The target surface covered by this binder was made largely of loops, with acidic, basic and nonpolar side chains close together, and extended to an aromatic stretch near the N-terminus. It belonged to human dual specificity protein phosphatase 26, and the binder was a helical miniprotein of 77 residues.

Target sequence: MCPGNWLWASMTFMARFSRSSSRSPVRTRGTLEEMPTVQHPFLNVFELERLLYTGKTACNHADEVWPGLYLGDQDMANNRRELRRLGITHVLNASHSRWRGTPEAYEGLGIRYLGVEAHDSPAFDMSIHFQTAADFIHRALSQPGGKILVHCAVGVSRSATLVLAYLMLYHHLTLVEAIKKVKDHRGIIPNRGFLRQLLALDRRLRQGLEA

Starting binder: SERELYVARHMSLFVIFMQLLKGKGHSDELLDKLMSQFDKLVDRLVEENKGVSDDEFFHRLSKLHDDFVDEIRKELQ

Structure prediction before any mutation:
Amino acid sequence: MCPGNWLWASMTFMARFSRSSSRSPVRTRGTLEEMPTVQHPFLNVFELERLLYTGKTACNHADEVWPGLYLGDQDMANNRRELRRLGITHVLNASHSRWRGTPEAYEGLGIRYLGVEAHDSPAFDMSIHFQTAADFIHRALSQPGGKILVHCAVGVSRSATLVLAYLMLYHHLTLVEAIKKVKDHRGIIPNRGFLRQLLALDRRLRQGLEA
Amino acid sequence: SERELYVARHMSLFVIFMQLLKGKGHSDELLDKLMSQFDKLVDRLVEENKGVSDDEFFHRLSKLHDDFVDEIRKELQ
Repeated sequence: MCPGNWLWASMTFMARFSRSSSRSPVRTRGTLEEMPTVQHPFLNVFELERLLYTGKTACNHADEVWPGLYLGDQDMANNRRELRRLGITHVLNASHSRWRGTPEAYEGLGIRYLGVEAHDSPAFDMSIHFQTAADFIHRALSQPGGKILVHCAVGVSRSATLVLAYLMLYHHLTLVEAIKKVKDHRGIIPNRGFLRQLLALDRRLRQGLEA
Repeated sequence: SERELYVARHMSLFVIFMQLLKGKGHSDELLDKLMSQFDKLVDRLVEENKGVSDDEFFHRLSKLHDDFVDEIRKELQ
């Protein structure tokens, strides 16, 4: 399970902090096996975090989390050979900066690029990018042979947040359903601010359905 | 505390990054060294930022992490 000291040290560090925060109420009345998997319409951020930290945590440099939709890291985004092998036609960079991610890097490959400047910080408002990112993902997946890589530095927070928003906006998944779909293929851990913003989107979309 | 939880999250993020490096064939010795370096950087950040707001601390930790990952990728190219 822990192949070297670095995993062990990390797990020991996590155990120390888990002890100070063990009162998260993901399990409100029963055991874990009594929790409904898709009927948590009133989940809070702590319950979402428990869902994220359980189950699959592994990541590859890119994982196909939805047909034609890849979630990945900056190493995959820089790997022109692998992008070509996978048939990637679009790239959404959720960690775009003046020093990272330029559309010129892809123009010779016929890859369409969208850069989003975002910080992996709870105070950063990712929600201003939800619709624009979702529209770009949808456009990519709607064309014949279209495949998209959505990435950030490691591919578990900023990019994952935009993918979750896409699944909610275009495929009408609840936030819990979207997380479960993505976690079947890749470990993700959006920061608490992004989770709050996704939860707000989830509530708004449900209010629209009720109207 | 909120800061302790956020630090724990970033340690988990860094472990994920090191699993990706392991998959590329990097040795456990290198990964142990990188983990030690990150731990020291985080410890220093925590100590030096006791007086700033939580939001500013979270931003600085996220930037530290991004910068360190970028540096590692550049060195290992």

All structures and effects on binding are a prediction model's estimates, presumably reasonable but never measured. Each candidate was made from and compared with the reference, the best design up to that point.

## Candidate 1: K24N

Binder Lys24, in helix 1, lay against target His61 and formed a salt bridge with Asp75. Introducing K24N probably decreased predicted affinity, and the swap was dropped. Asn24 hydrogen-bonded to His61 but gave up the salt bridge, which a short, neutral side chain may not have been able to replace.

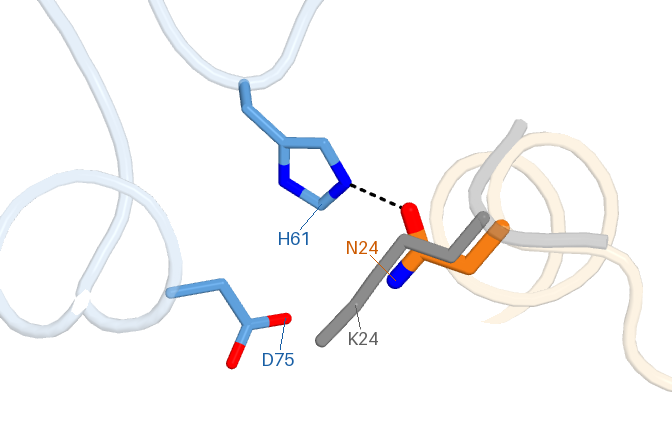
K24N beside target His61 and Asp75, with the old side chain gray, the new one orange and target residues blue. Throughout, dashed lines are the polar contacts of just the one model drawn; the description keeps to bonds found in a majority of the models.

## Candidate 2: M11K/Q19N

In helix 1, binder Met11 touched target Phe13, and binder Gln19 touched target Trp6. For M11K/Q19N, the model expected binding to hold, and the reference stayed. Lys11 found no lasting partner, while Asn19 met target Pro3. New contacts elsewhere, including binder Leu5 with target Met14 and Phe17, may have offset the losses.

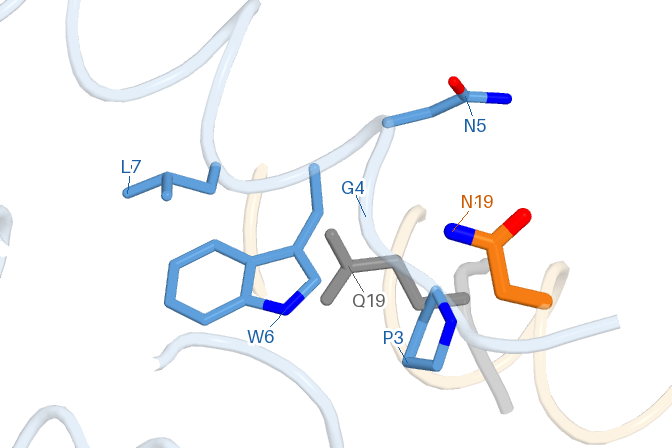
Q19N with target residues Pro3 through Leu7.

## Candidate 3: S12I/Q19N

Binder Ser12, in helix 1, only grazed target Met14, while Gln19 rested on target Trp6. S12I/Q19N basically left predicted binding as it was and was not kept. The binder shifted, with Ile12 reaching target Ser10 and Tyr53 and Asn19 making no steady contact. A gain and a loss may have cancelled, though this pair could not show it.

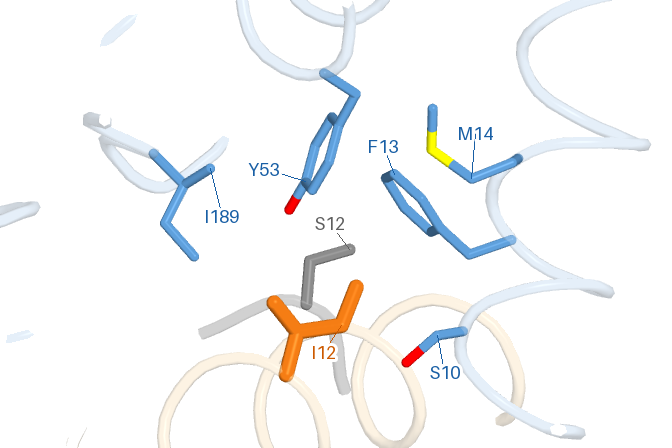
S12I among target Ser10, Phe13, Met14, Tyr53 and Ile189.

## Candidate 4: L20V

Binder Leu20, in helix 1, nestled against the target loop of Cys59, Asn60 and His61. According to the prediction, L20V made the binder far worse at holding the target, and it was discarded. Val20 merely brushed target Asp75, the binder moved, and its Leu13 left target Ile189. Valine was probably too short to reach the loop, and its branching also suits helices less well.

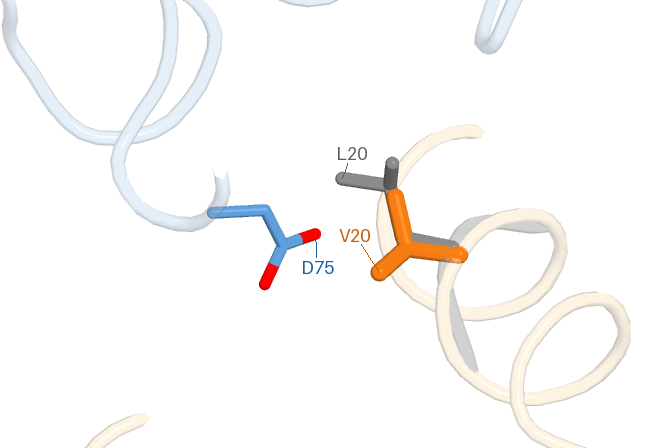
L20V near target Asp75, with the old binder laid onto the new pose.

## Candidate 5: R73I

From helix 3, binder Arg73 formed salt bridges with target Asp73 and Asp75, touched Gln74 and hydrogen-bonded to the Ala153 backbone. The R73I variant was predicted to bind about as readily as the reference, which was retained. In a shifted pose, Ile73 lay against target Gln74, Asp75 and Asn78. The arginine's polar contacts may have been worth little after the cost of shedding water.

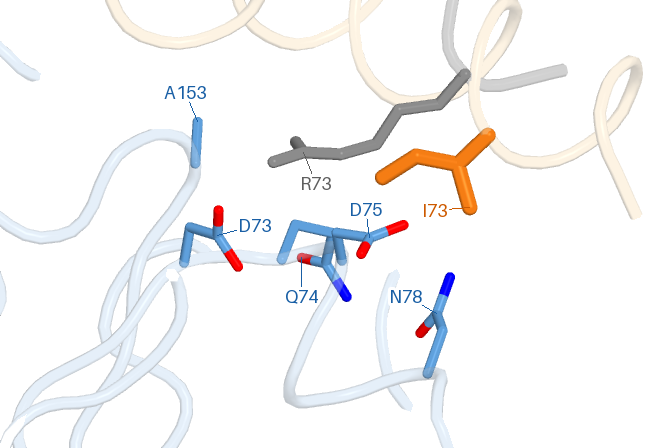
R73I with target Asp73, Gln74, Asp75, Asn78 and Ala153.

## Candidate 6: L5I/D32N

Binder Leu5, in helix 1, skimmed target Phe17 and Arg192. Binder Asp32, in helix 2, touched target Asn5 and hydrogen-bonded to the Trp6 backbone. The L5I/D32N variant outperformed the reference in modelled binding and replaced it. Ile5 lightly touched target Phe17, Ser20 and Arg192, and Asn32 scarcely reached target Trp6. These contacts did not explain the gain, and neither swap could be credited alone.

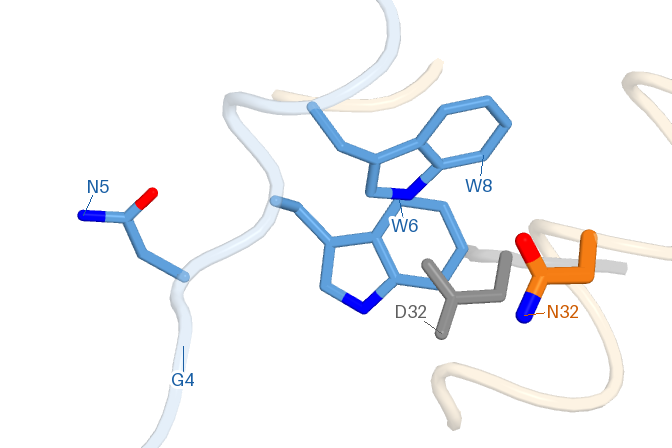
D32N with target Gly4, Asn5, Trp6 and Trp8.

## Candidate 7: L20R

In the new reference, binder Leu20 rested on target Asn60 and His61. Introducing L20R decreased predicted affinity, so leucine stayed. Arg20 hydrogen-bonded to the target backbone at Cys59 and Asn60 and paired with target Asp73, but came close to target Arg186. That like charge, along with contacts lost by binder Leu13, Ile16 and Lys24, may have outweighed the new bonds in this background.

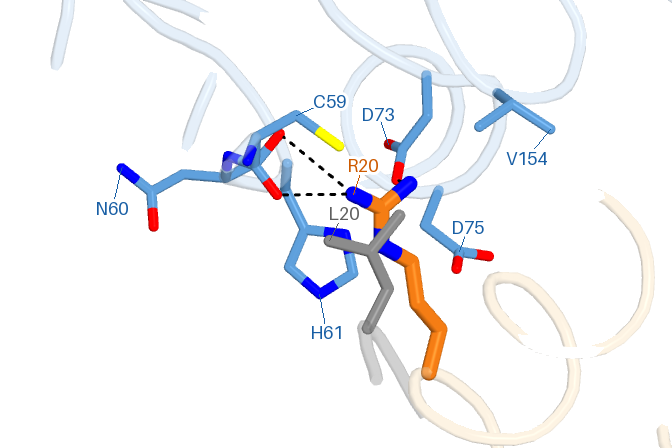
L20R with target Cys59, Asn60, His61, Asp73, Asp75 and Val154.

## Candidate 8: S12I

Binder Ser12, now swapped on its own, had made only glancing contact with target Phe13 and Met14. For S12I, the model expected binding to rise slightly, and this became the reference. Ile12 settled against target Phe13 and Tyr53, whose rings probably suited a larger nonpolar neighbour. Candidate 3 had differed in both its background and its accompanying swap, either of which could have masked so small a gain.

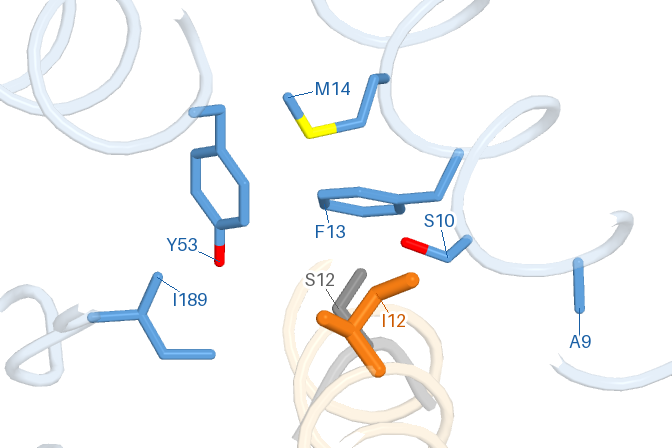
S12I with target Ala9, Ser10, Phe13, Met14, Tyr53 and Ile189.

## Candidate 9: K24Y/F58T

Binder Lys24 engaged target His61 and Asp75, while binder Phe58, in helix 3, covered target Pro122. What K24Y/F58T did was sharply reduce predicted binding, and it was set aside. The model could not place the binder reliably, so no new contacts could be read. Losing a salt bridge together with an aromatic contact on proline was a plausible cause, but each swap's share was unknown.

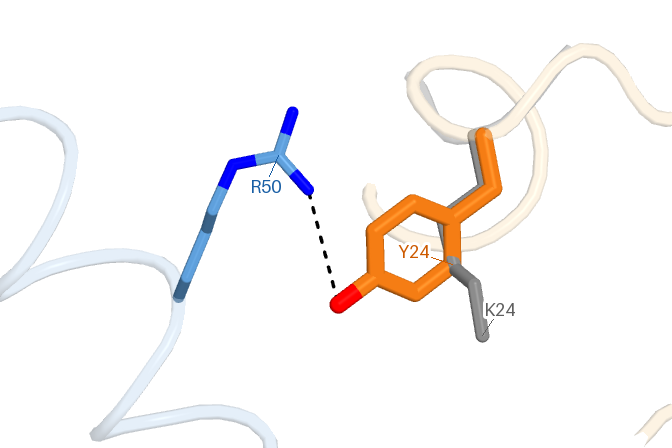
K24Y and target Arg50, with the old binder laid onto the new pose.

## Candidate 10: V15P/N32D

Binder Val15, within helix 1, leaned on target Trp6, which binder Asn32 only grazed. According to the prediction, V15P/N32D left the binder far worse at holding the target, and the reference stood. No dependable pose emerged. Proline lacks the backbone hydrogen a helix needs and was the likelier culprit, although N32D also undid part of candidate 6.

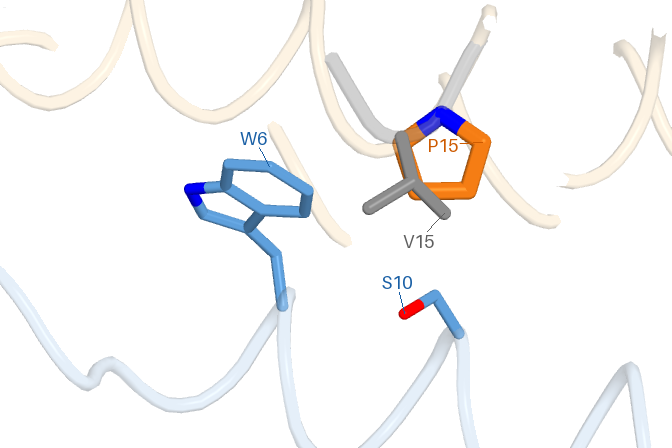
V15P with target Trp6 and Ser10, the old binder overlaid on the new pose.

## Candidate 11: L13I/Q19N

Binder Leu13, in helix 1, touched target Ile189, and binder Gln19 still lay on target Trp6. The L13I/Q19N variant was predicted to bind more readily than the reference and took its place. Ile13 contacted target Val154 and Val156 as well as Ile189, while Asn19 had no steady partner. A closer fit to this nonpolar patch was the likely reason, though neither swap was tested alone.

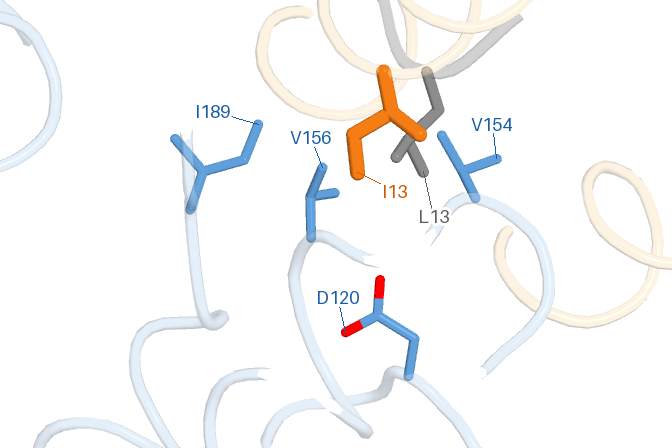
L13I with target Asp120, Val154, Val156 and Ile189.

## Candidate 12: L20R/G51D

Binder Leu20 touched target Asn60 and His61, whereas Gly51, in a binder loop, had no regular target contact. Modelled binding of L20R/G51D paralleled the reference, and neither swap was kept. Arg20 again bonded to the loop backbone and target Asp73 near Arg186, and in a shifted pose added a hydrogen bond to the target Val154 backbone. The shift, the newer background or G51D might explain why arginine fared better than in candidate 7.

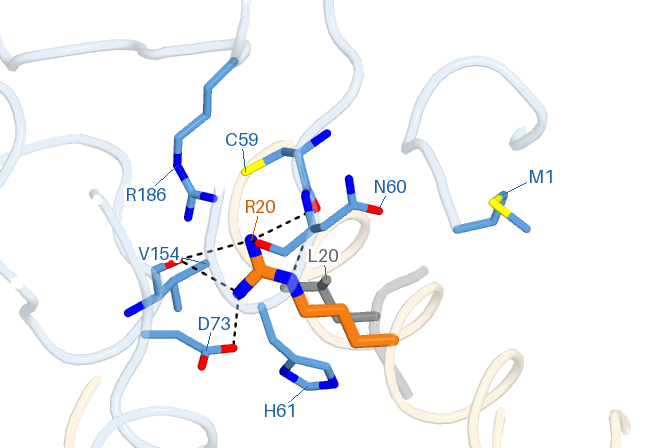
L20R with target Cys59, Asn60, His61, Asp73, Val154 and Arg186.

## Candidate 13: E4S/A8Y

Early in helix 1, binder Glu4 had no lasting target partner, and Ala8 sat against target Phe13 and Phe17. Introducing E4S/A8Y left predicted affinity essentially unchanged, so the reference remained. Ser4 stayed free, while Tyr8 hydrogen-bonded to target Arg16 and the backbone of Ala9 and Phe13. These bonds may simply have replaced bonds to water.

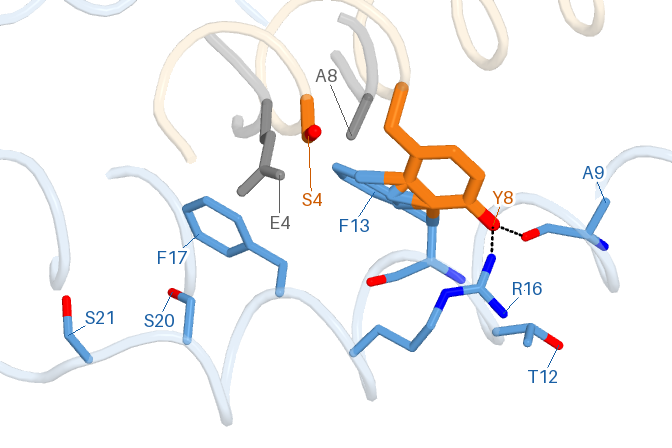
E4S/A8Y with target Ala9, Phe13, Arg16, Phe17 and their neighbours.

## Candidate 14: M11K

Binder Met11 no longer made steady contact with the target in this reference. For M11K, the model expected binding to hold, and the swap was not adopted. Lys11 reached target Trp6, while binder Ile12 traded target Phe13 and Tyr53 for Ser10. As in candidate 2, the target's N-terminal stretch seemed to accept alternative arrangements.

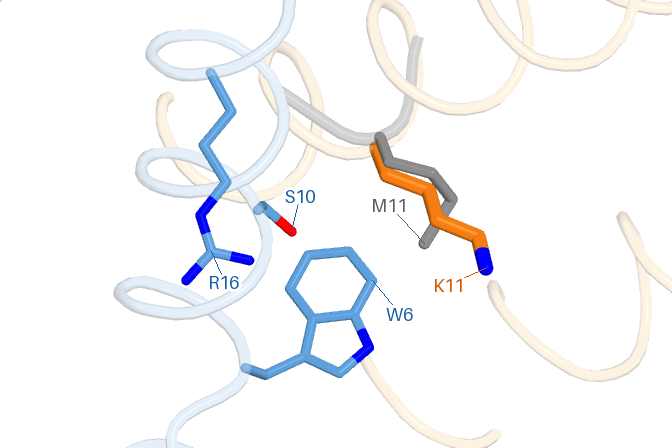
M11K with target Trp6, Ser10 and Arg16.

## Candidate 15: L20W/D70W

Binder Leu20 lay on target Asn60 and His61, and binder Asp70, in helix 3, formed a salt bridge with target Arg100. L20W/D70W basically left computed binding where it was and was not carried forward. The pose shifted, with Trp20 spreading over target Cys59, Asn60, His61, Asp73 and Val154, and Trp70 resting on target Arg100. Broader packing may have compensated for the lost charge pair.

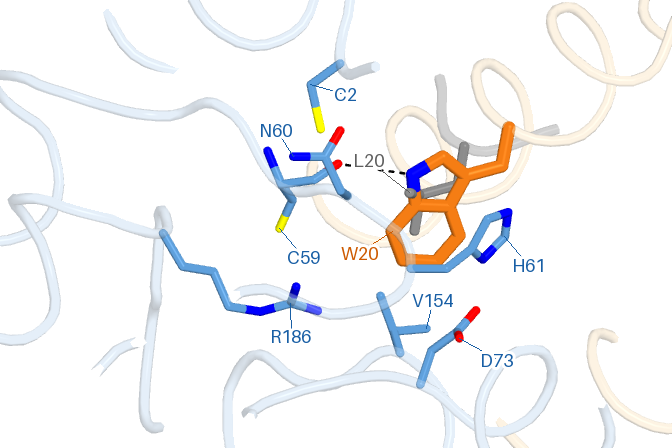
L20W with target Cys59, Asn60, His61, Asp73, Val154 and Arg186.

## The resulting design

The best design was candidate 11, which carried L5I/S12I/L13I/Q19N/D32N. It was predicted to bind far better than the start, with a confidently modelled interface.

Final binder: SEREIYVARHMIIFVIFMNLLKGKGHSDELLNKLMSQFDKLVDRLVEENKGVSDDEFFHRLSKLHDDFVDEIRKELQ

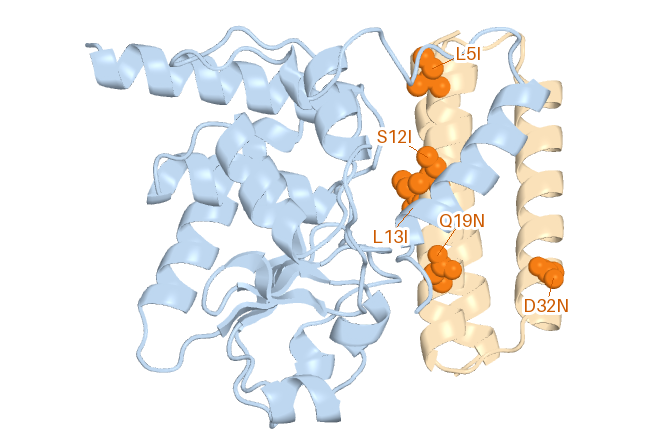
The final complex, with the target pale blue, the binder pale orange and side chains that differ from the start as orange spheres.

## What this target wants

The predictions favored an interface carried by binder helices 1 and 3, with nonpolar side chains along helix 1. Isoleucine at position 12, against target Phe13 and Tyr53, helped slightly. Isoleucine at 13, against target Val154, Val156 and Ile189, was favored as part of a pair, as were L5I, Q19N and D32N. Position 20 appeared to need enough reach for target Asn60 and His61: leucine sufficed, and designs with arginine or tryptophan did no better. Lysine at 24, facing target Asp75, was probably worth keeping.

On the target loop containing Asp120 and Pro122, the modelled complex used aromatic binder residues Tyr6 and Phe58, a salt bridge from binder Arg9 and a hydrogen bond from binder Ser62. Binder Asp66 paired with target Arg100 and Arg158. None of these was varied alone, so their importance was inferred mainly from structure.

Binder positions 8, 11, 70 and 73 tolerated the swaps tried, and extra polar contacts did not ensure a predicted gain. The predictions argued against valine at 20, against replacing Lys24 and Phe58 together, and most likely against proline within helix 1.